The antibody Fv studied here covers a patch of a DUF3253 domain-containing protein from Camelimonas, made up of helical surface and the loop at the target's C-terminus.

Target sequence: MQRRRGVGVHLGLEEAARALLRAAGEGELVDPAVIARAVGGEKPEGWGPLMQPLRLALVKLAHDGSVIIYRKGTPADPDTFRGLYKVGRGPNFDVWEI

Starting Fv: VH: QVQLQESGPGLVKPSETLSLTCTVSGGSSSIRFREWGWIRQPPGKGLEWIGSIEVLGKTNYNPSLKSRVTISVDTSKNQFSLKMNSMTAADTAVYYCARVGRVTSPESPGRKSNVFAYWGQGTLVTVSS VL: QSALTQPPSVSGAPGQRVAISCTGSSANIGAGYGVHWYQQLPRTAPKLLIYGSSNRASGVPDRFSGSQSGTSASLVITGLQPEDEADYFCQSWDSSANSLVFGTGTKVTVL

Predicted complex (target, then binder):
């Protein structure tokens, strides 16, 4: 047991999302499961539990303009969207990352 | 707070390969989700960028050194490494590892440049027979 | 030869203002790449002072400031103190060299 993994998991997920969006390139959309697998591994037991914390991290990044959440190819409201989504770079992506 | 520490031999013979490792600790995420770099400084002289390794392993090298430099990451050990072939006396320097940040000027948002807020303490490498 | 030129040395008495220039070109500062500044105390690693031309790094006193104009940048130290005696380096990206570049370095001496 016993590591403070919940808090560190949220911070690690934001960094992973930014990293994978940068690797994909401008204009590219990334499946959130790809980000989850990058953190939790290829087995569903590792990445599956990360999907909800990742969604929360992506919503936070969307509110500061770093990413945009897409439903069916169209930008979606980060506070109300439901169902399958992808994520892309937002207008504030990589402005200041020290 | 992230901390970096260089390790490796302090003495290398001419024509041999330098191998240095940087151990990363104190960070909140895996080393593979950040960008890492190497910079050197000959004694009494200025700083020279050697290269960096991006997320997912893409490397960027100073063109003047590129033919003899390899940077790699070992995520299982939270380490990244520098190998530099064909060492000469001109390569005698303090070698620093660093975490790479990215910044832009607000007036030119498409012009990103790398910055180094976190450095190791440096290790002197002397090239001598 | 560095693409970013700094004066080899500047000096001032305690309390005075000193300025360090970083002269570049249209391929680096003039192309809009930001300028970063580092302080290096003797036998220590460089410490980031200013990033993105004018932003102070965490913990840096507000007597340090940076600016950029045209193809040049400047680091200003007001209220100069003995602990400011160090080497200072600017740094940017150079698109002609396709490389990160550091300035030639400036030694600040406090009289």

Antibody residues are labelled heavy or light and numbered sequentially along each chain; unlabelled residues belong to the target. All structures and binding effects are computed rather than measured, so they may be mistaken. Each candidate is built on the running best and compared with it, beginning with the starting Fv.

Light G52Q, in CDR-L2, has a negative predicted effect. The glycine only grazes Trp96, and with glutamine the complex cannot be modelled reliably. There may be too little room for a side chain here.

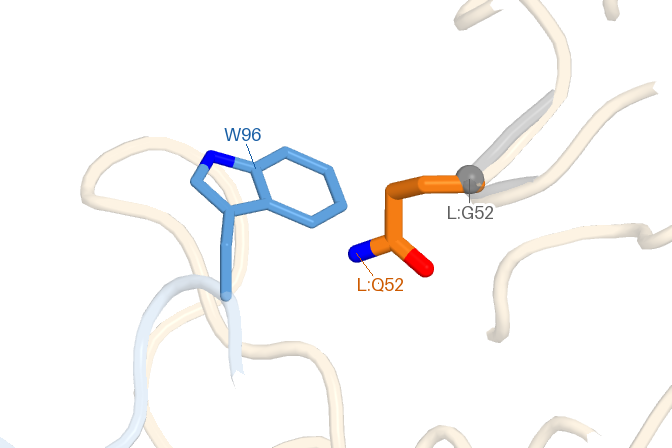
Light G52Q overlaid on the earlier pose near Trp96, with the old side chain gray, the new one orange and target residues blue. Only one of the repeated predictions is pictured each time, with dashes for its possible hydrogen bonds; some don't hold up in repeat predictions, and the text doesn't count them.

For heavy G101E/A117V, in CDR-H3, the predicted effect is negative. Heavy Gly101 sits at the edge of Glu97 and Ile98, and heavy Ala117 brushes Ile98. The candidate has no dependable pose. Added bulk or repulsion from Glu97 could be responsible, but the two substitutions cannot be separated.

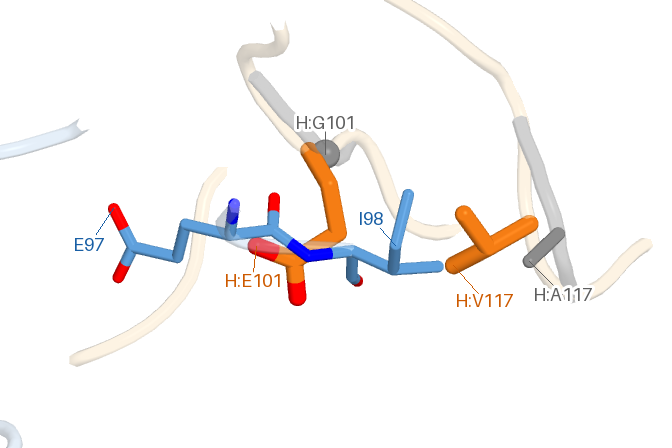
Heavy G101E/A117V overlaid on the earlier pose, with Glu97 and Ile98.

The predicted effect of heavy F33G is negative. This CDR-H1 phenylalanine lies across Glu15, Ala16, Ala19, Ala38 and Val39, a largely nonpolar helical surface. Glycine leaves the binding mode uncertain, suggesting that the ring anchors the loop.

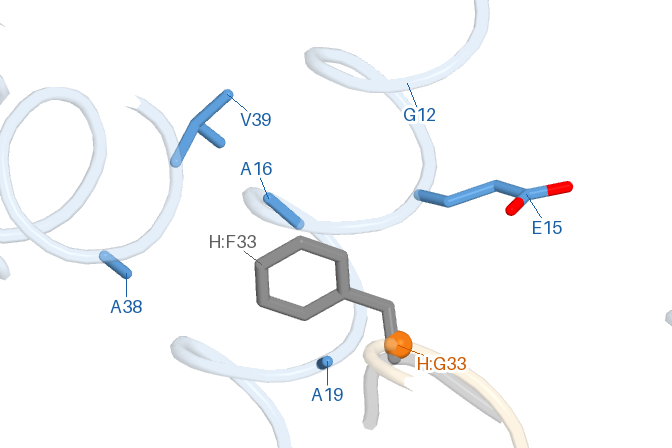
Heavy F33G overlaid on the earlier pose, with Glu15, Ala16, Ala19, Ala38 and Val39.

Next door, heavy R34K gives a negative predicted effect. The arginine forms a salt bridge with Glu15, whereas lysine yields no trustworthy complex. Since the charge is preserved, arginine's reach and forked hydrogen-bonding group probably matter.

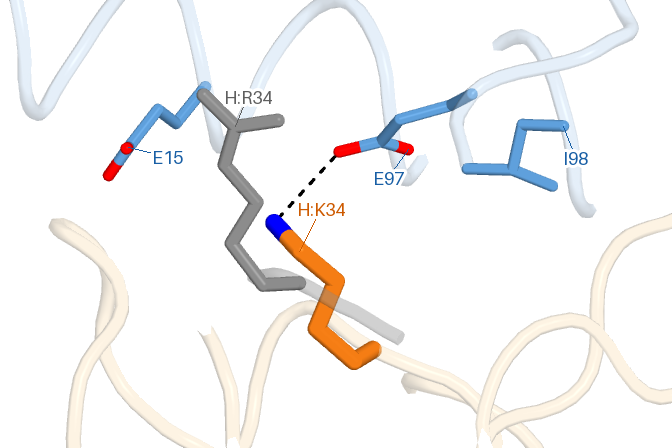
Heavy R34K with Glu15, Glu97 and Ile98.

With heavy R99K, in CDR-H3, the predicted effect is negative. The arginine hydrogen-bonds to the backbone of Ile98, the target's terminal residue. Lysine leaves the pose unresolved, perhaps because it cannot reproduce that geometry.

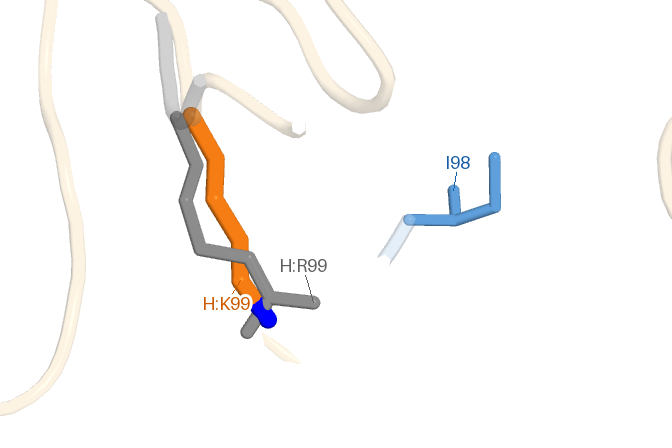
Heavy R99K overlaid on the earlier pose beside Ile98.

Light Y51G, in the framework, has a strongly positive predicted effect and becomes the running best. The tyrosine rests against Trp96 and Ile98, while glycine scarcely reaches Trp96. Other residues gain packing: light Asn55 against Trp96, heavy Tyr118 against Ile98 and heavy Arg34 against Glu15. The ring may have kept the target's tail from settling in, so a residue in contact is not necessarily helping.

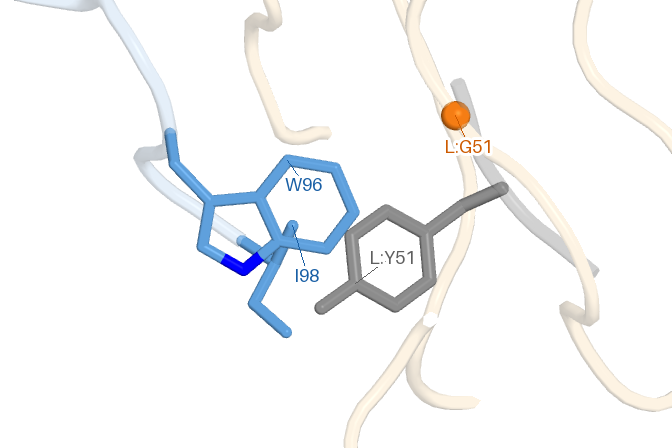
Light Y51G with Trp96 and Ile98.

Heavy F33M produces a large negative predicted effect. Methionine keeps Ala16 and reaches Gly12 but gives up Glu15, Ala38 and Val39, and heavy Tyr118 loses Ile98. Together with the glycine result, this suggests that the site needs a broad, rigid ring, which a flexible nonpolar chain cannot replace.

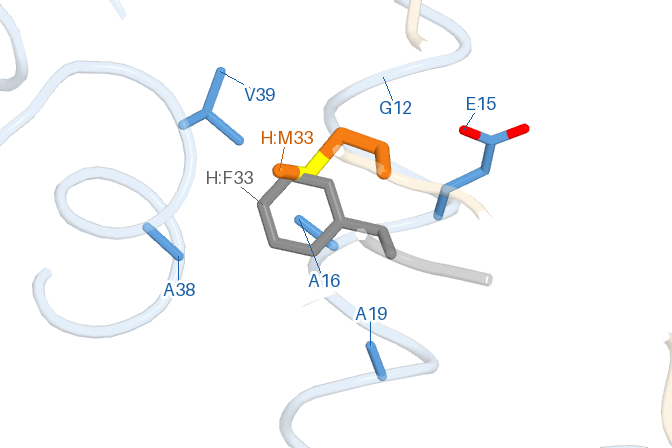
Heavy F33M with Gly12, Glu15, Ala16, Ala38 and Val39.

The predicted effect of heavy S29H/R102K is neutral, and the pair is not kept. In CDR-H1, histidine meets Leu11 where serine only skims Gly12. In CDR-H3, lysine retains the arginine's packing with Arg22 and its backbone hydrogen bond to Glu97, but loses Asp94 and no longer shows the close approach of like charges at Arg22. Gains and losses may cancel.

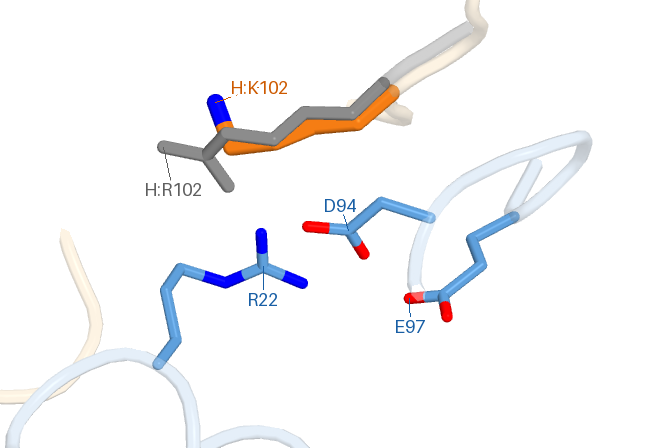
Heavy R102K with Arg22, Asp94 and Glu97.

For heavy R102Y/R111P the predicted effect is positive, and both substitutions enter the running best. Tyrosine removes the positive charge beside Arg22, keeps the packing with Arg22 and Asp94, and now lies against Glu97 while preserving their backbone bond. Elsewhere, light Ala57 gains Trp96 and heavy Arg34 loses a hydrogen bond to the Ile98 backbone. Heavy position 111 makes no lasting target contact with either residue, but proline could stiffen CDR-H3, so tyrosine cannot take sole credit.

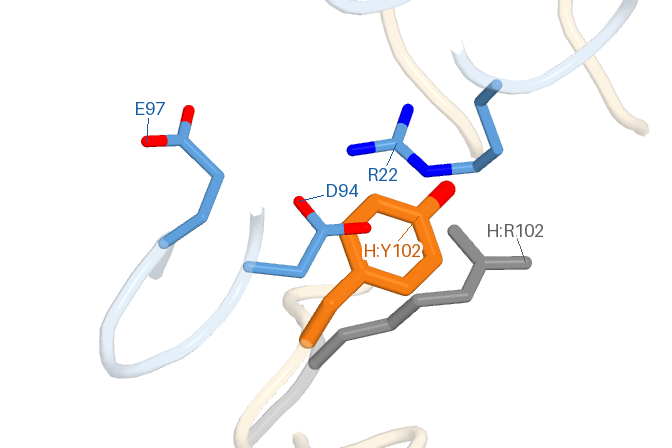
Heavy R102Y with Arg22, Asp94 and Glu97.

Heavy V103I, in CDR-H3, carries a negative predicted effect. Isoleucine keeps the valine's contact with Trp96 and adds Ile98, but light Ala57 loses Trp96. The extra carbon may disturb how the tail sits between the two chains.

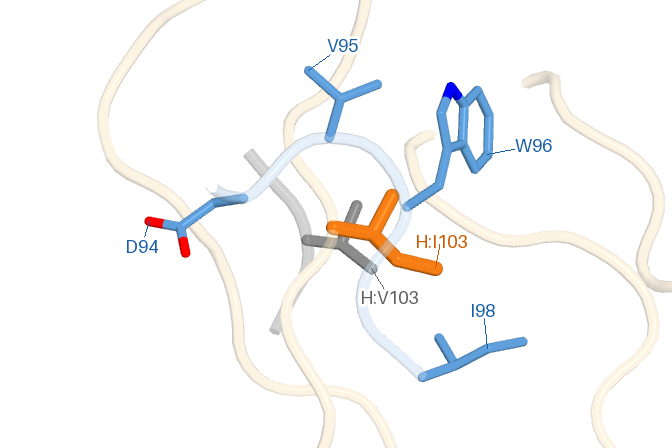
Heavy V103I with Trp96 and Ile98.

Heavy S28L has a positive predicted effect and joins the running best. This CDR-H1 serine hardly reaches Leu11 and Gly12, whereas leucine nestles against Leu11. Pairing two nonpolar side chains plausibly buries more hydrophobic surface.

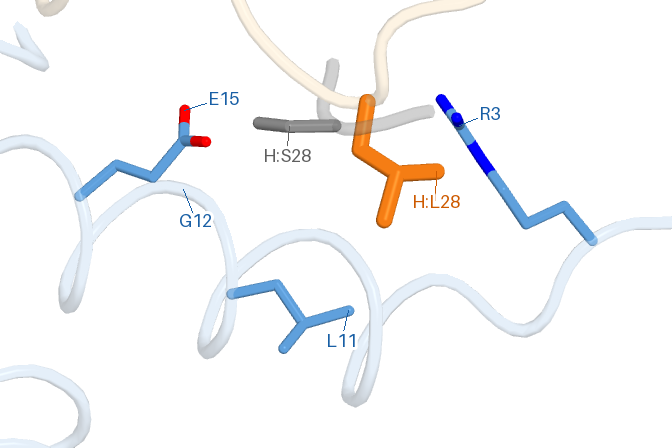
Heavy S28L with Leu11 and Gly12.

In CDR-H2, heavy L56F is predicted to have essentially no effect and is set aside. Leucine just brushes Ala23, while phenylalanine covers Leu20 and Ala23. However, heavy Phe33 loses Ala19, and heavy Arg32 trades its hydrogen bond to the Ala38 backbone for packing with Val39. These shifts may offset the new contact.

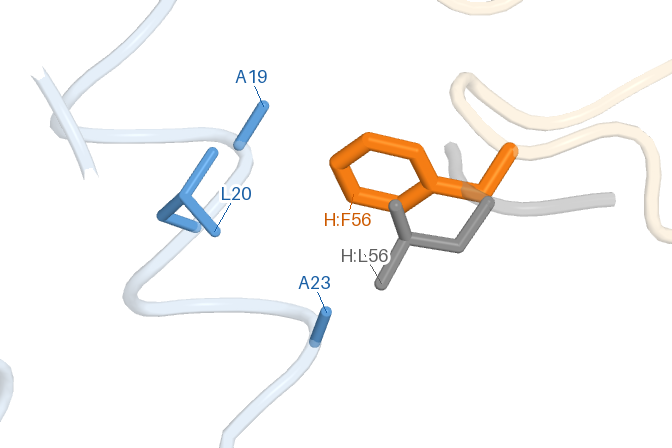
Heavy L56F with Ala19, Leu20 and Ala23.

The predicted effect of heavy Y118R is strongly negative. The CDR-H3 tyrosine supports Ile98, but arginine finds no stable partner and the pose shifts. Heavy Arg99 loses its bond to Ile98, and heavy Thr104 its bonds to Asp94. Heavy Val103 and light Leu48 now meet Ile98, and the heavy Ser29 backbone bonds to Glu15, without making up the loss. The ring seems to help position the tail.

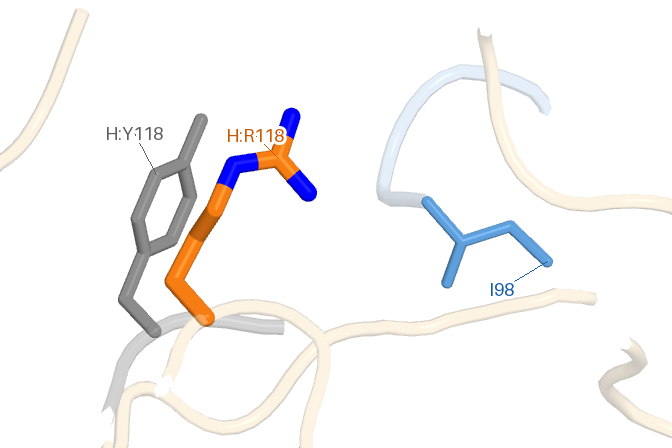
Heavy Y118R beside Ile98.

With heavy V55A, in CDR-H2, the predicted effect is positive, and alanine is carried forward. Valine presses against Ala19, which alanine only grazes. Relief of crowding is possible, but the contacts do not explain the gain.

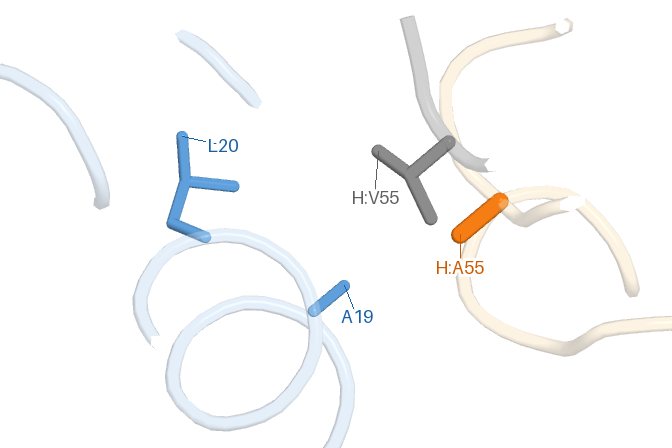
Heavy V55A with Ala19 and Leu20.

Heavy R34N brings a sharply negative predicted effect. In the running best, the arginine forms salt bridges with both Glu15 and Glu97, linking helix and tail. Short, neutral asparagine barely reaches Glu15. Heavy Arg99 and heavy Thr104 also lose their bonds to the backbones of Ile98 and Val95, respectively, though light Leu48 gains Ile98. Considering lysine too, this site appears to need arginine's shape as well as its charge.

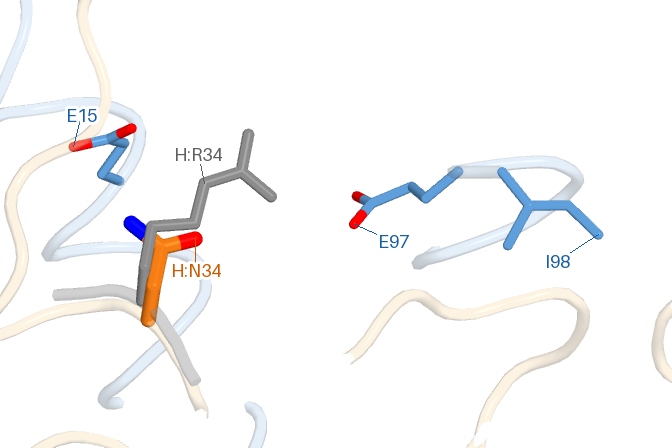
Heavy R34N with Glu15, Glu97 and Ile98.

For heavy Y102W, the predicted effect is negative. Tryptophan meets Arg22, Asp94 and Glu97 as tyrosine does and keeps the backbone bond, so the contacts offer no explanation. Its larger ring or missing hydroxyl may suit these charged neighbours less well.

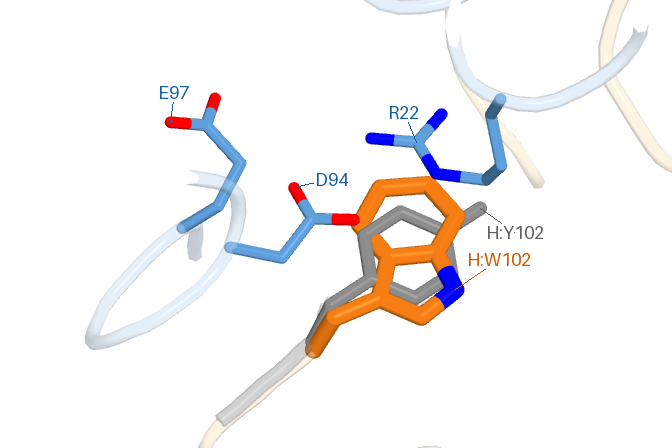
Heavy Y102W with Arg22, Asp94 and Glu97.

Heavy R32H, in CDR-H1, is neutral in its predicted effect and is not adopted. Histidine loses the arginine's hydrogen bond to the Ala38 backbone and makes no persistent contact, while heavy Pro106 gains Val95. The bond may be dispensable, or the new packing may compensate.

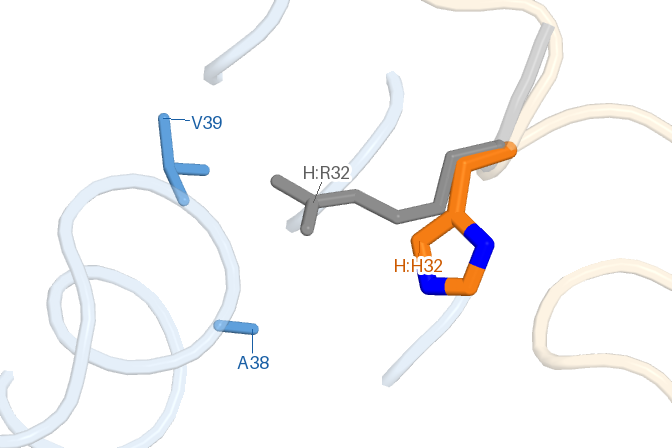
Heavy R32H with Ala38 and Val39.

The best design overall combines light Y51G with heavy S28L/V55A/R102Y/R111P. Its interface is modelled with confidence, and its predicted binding is much better than that of the starting Fv.

Final Fv: VH: QVQLQESGPGLVKPSETLSLTCTVSGGLSSIRFREWGWIRQPPGKGLEWIGSIEALGKTNYNPSLKSRVTISVDTSKNQFSLKMNSMTAADTAVYYCARVGYVTSPESPGPKSNVFAYWGQGTLVTVSS VL: QSALTQPPSVSGAPGQRVAISCTGSSANIGAGYGVHWYQQLPRTAPKLLIGGSSNRASGVPDRFSGSQSGTSASLVITGLQPEDEADYFCQSWDSSANSLVFGTGTKVTVL

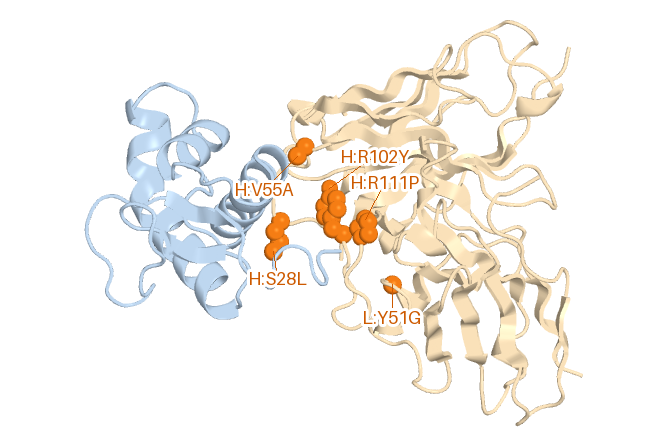
The final complex, with the target pale blue, the binder pale orange and side chains that differ from the start as orange spheres.

On the target's helices, the predictions favor phenylalanine at heavy 33 over the nonpolar patch around Ala16 and Val39, leucine at heavy 28 against Leu11, and a small side chain at heavy 55 beside Ala19. Arginine at heavy 34 ties this surface to the tail through Glu15 and Glu97.

Along the tail, they favor arginine at heavy 99 and tyrosine at heavy 118 for Ile98, valine at heavy 103 for Trp96, and tyrosine at heavy 102 beside Arg22, tested together with proline at heavy 111. Heavy 102 and 104 also secure the tail through backbone hydrogen bonds, while glycines at light 51 and 52 appear to leave it room. The predictions argue against adding bulk around Trp96 and Ile98, removing the rings at heavy 33 and 118, and treating lysine as a stand-in for arginine at heavy 34 or 99.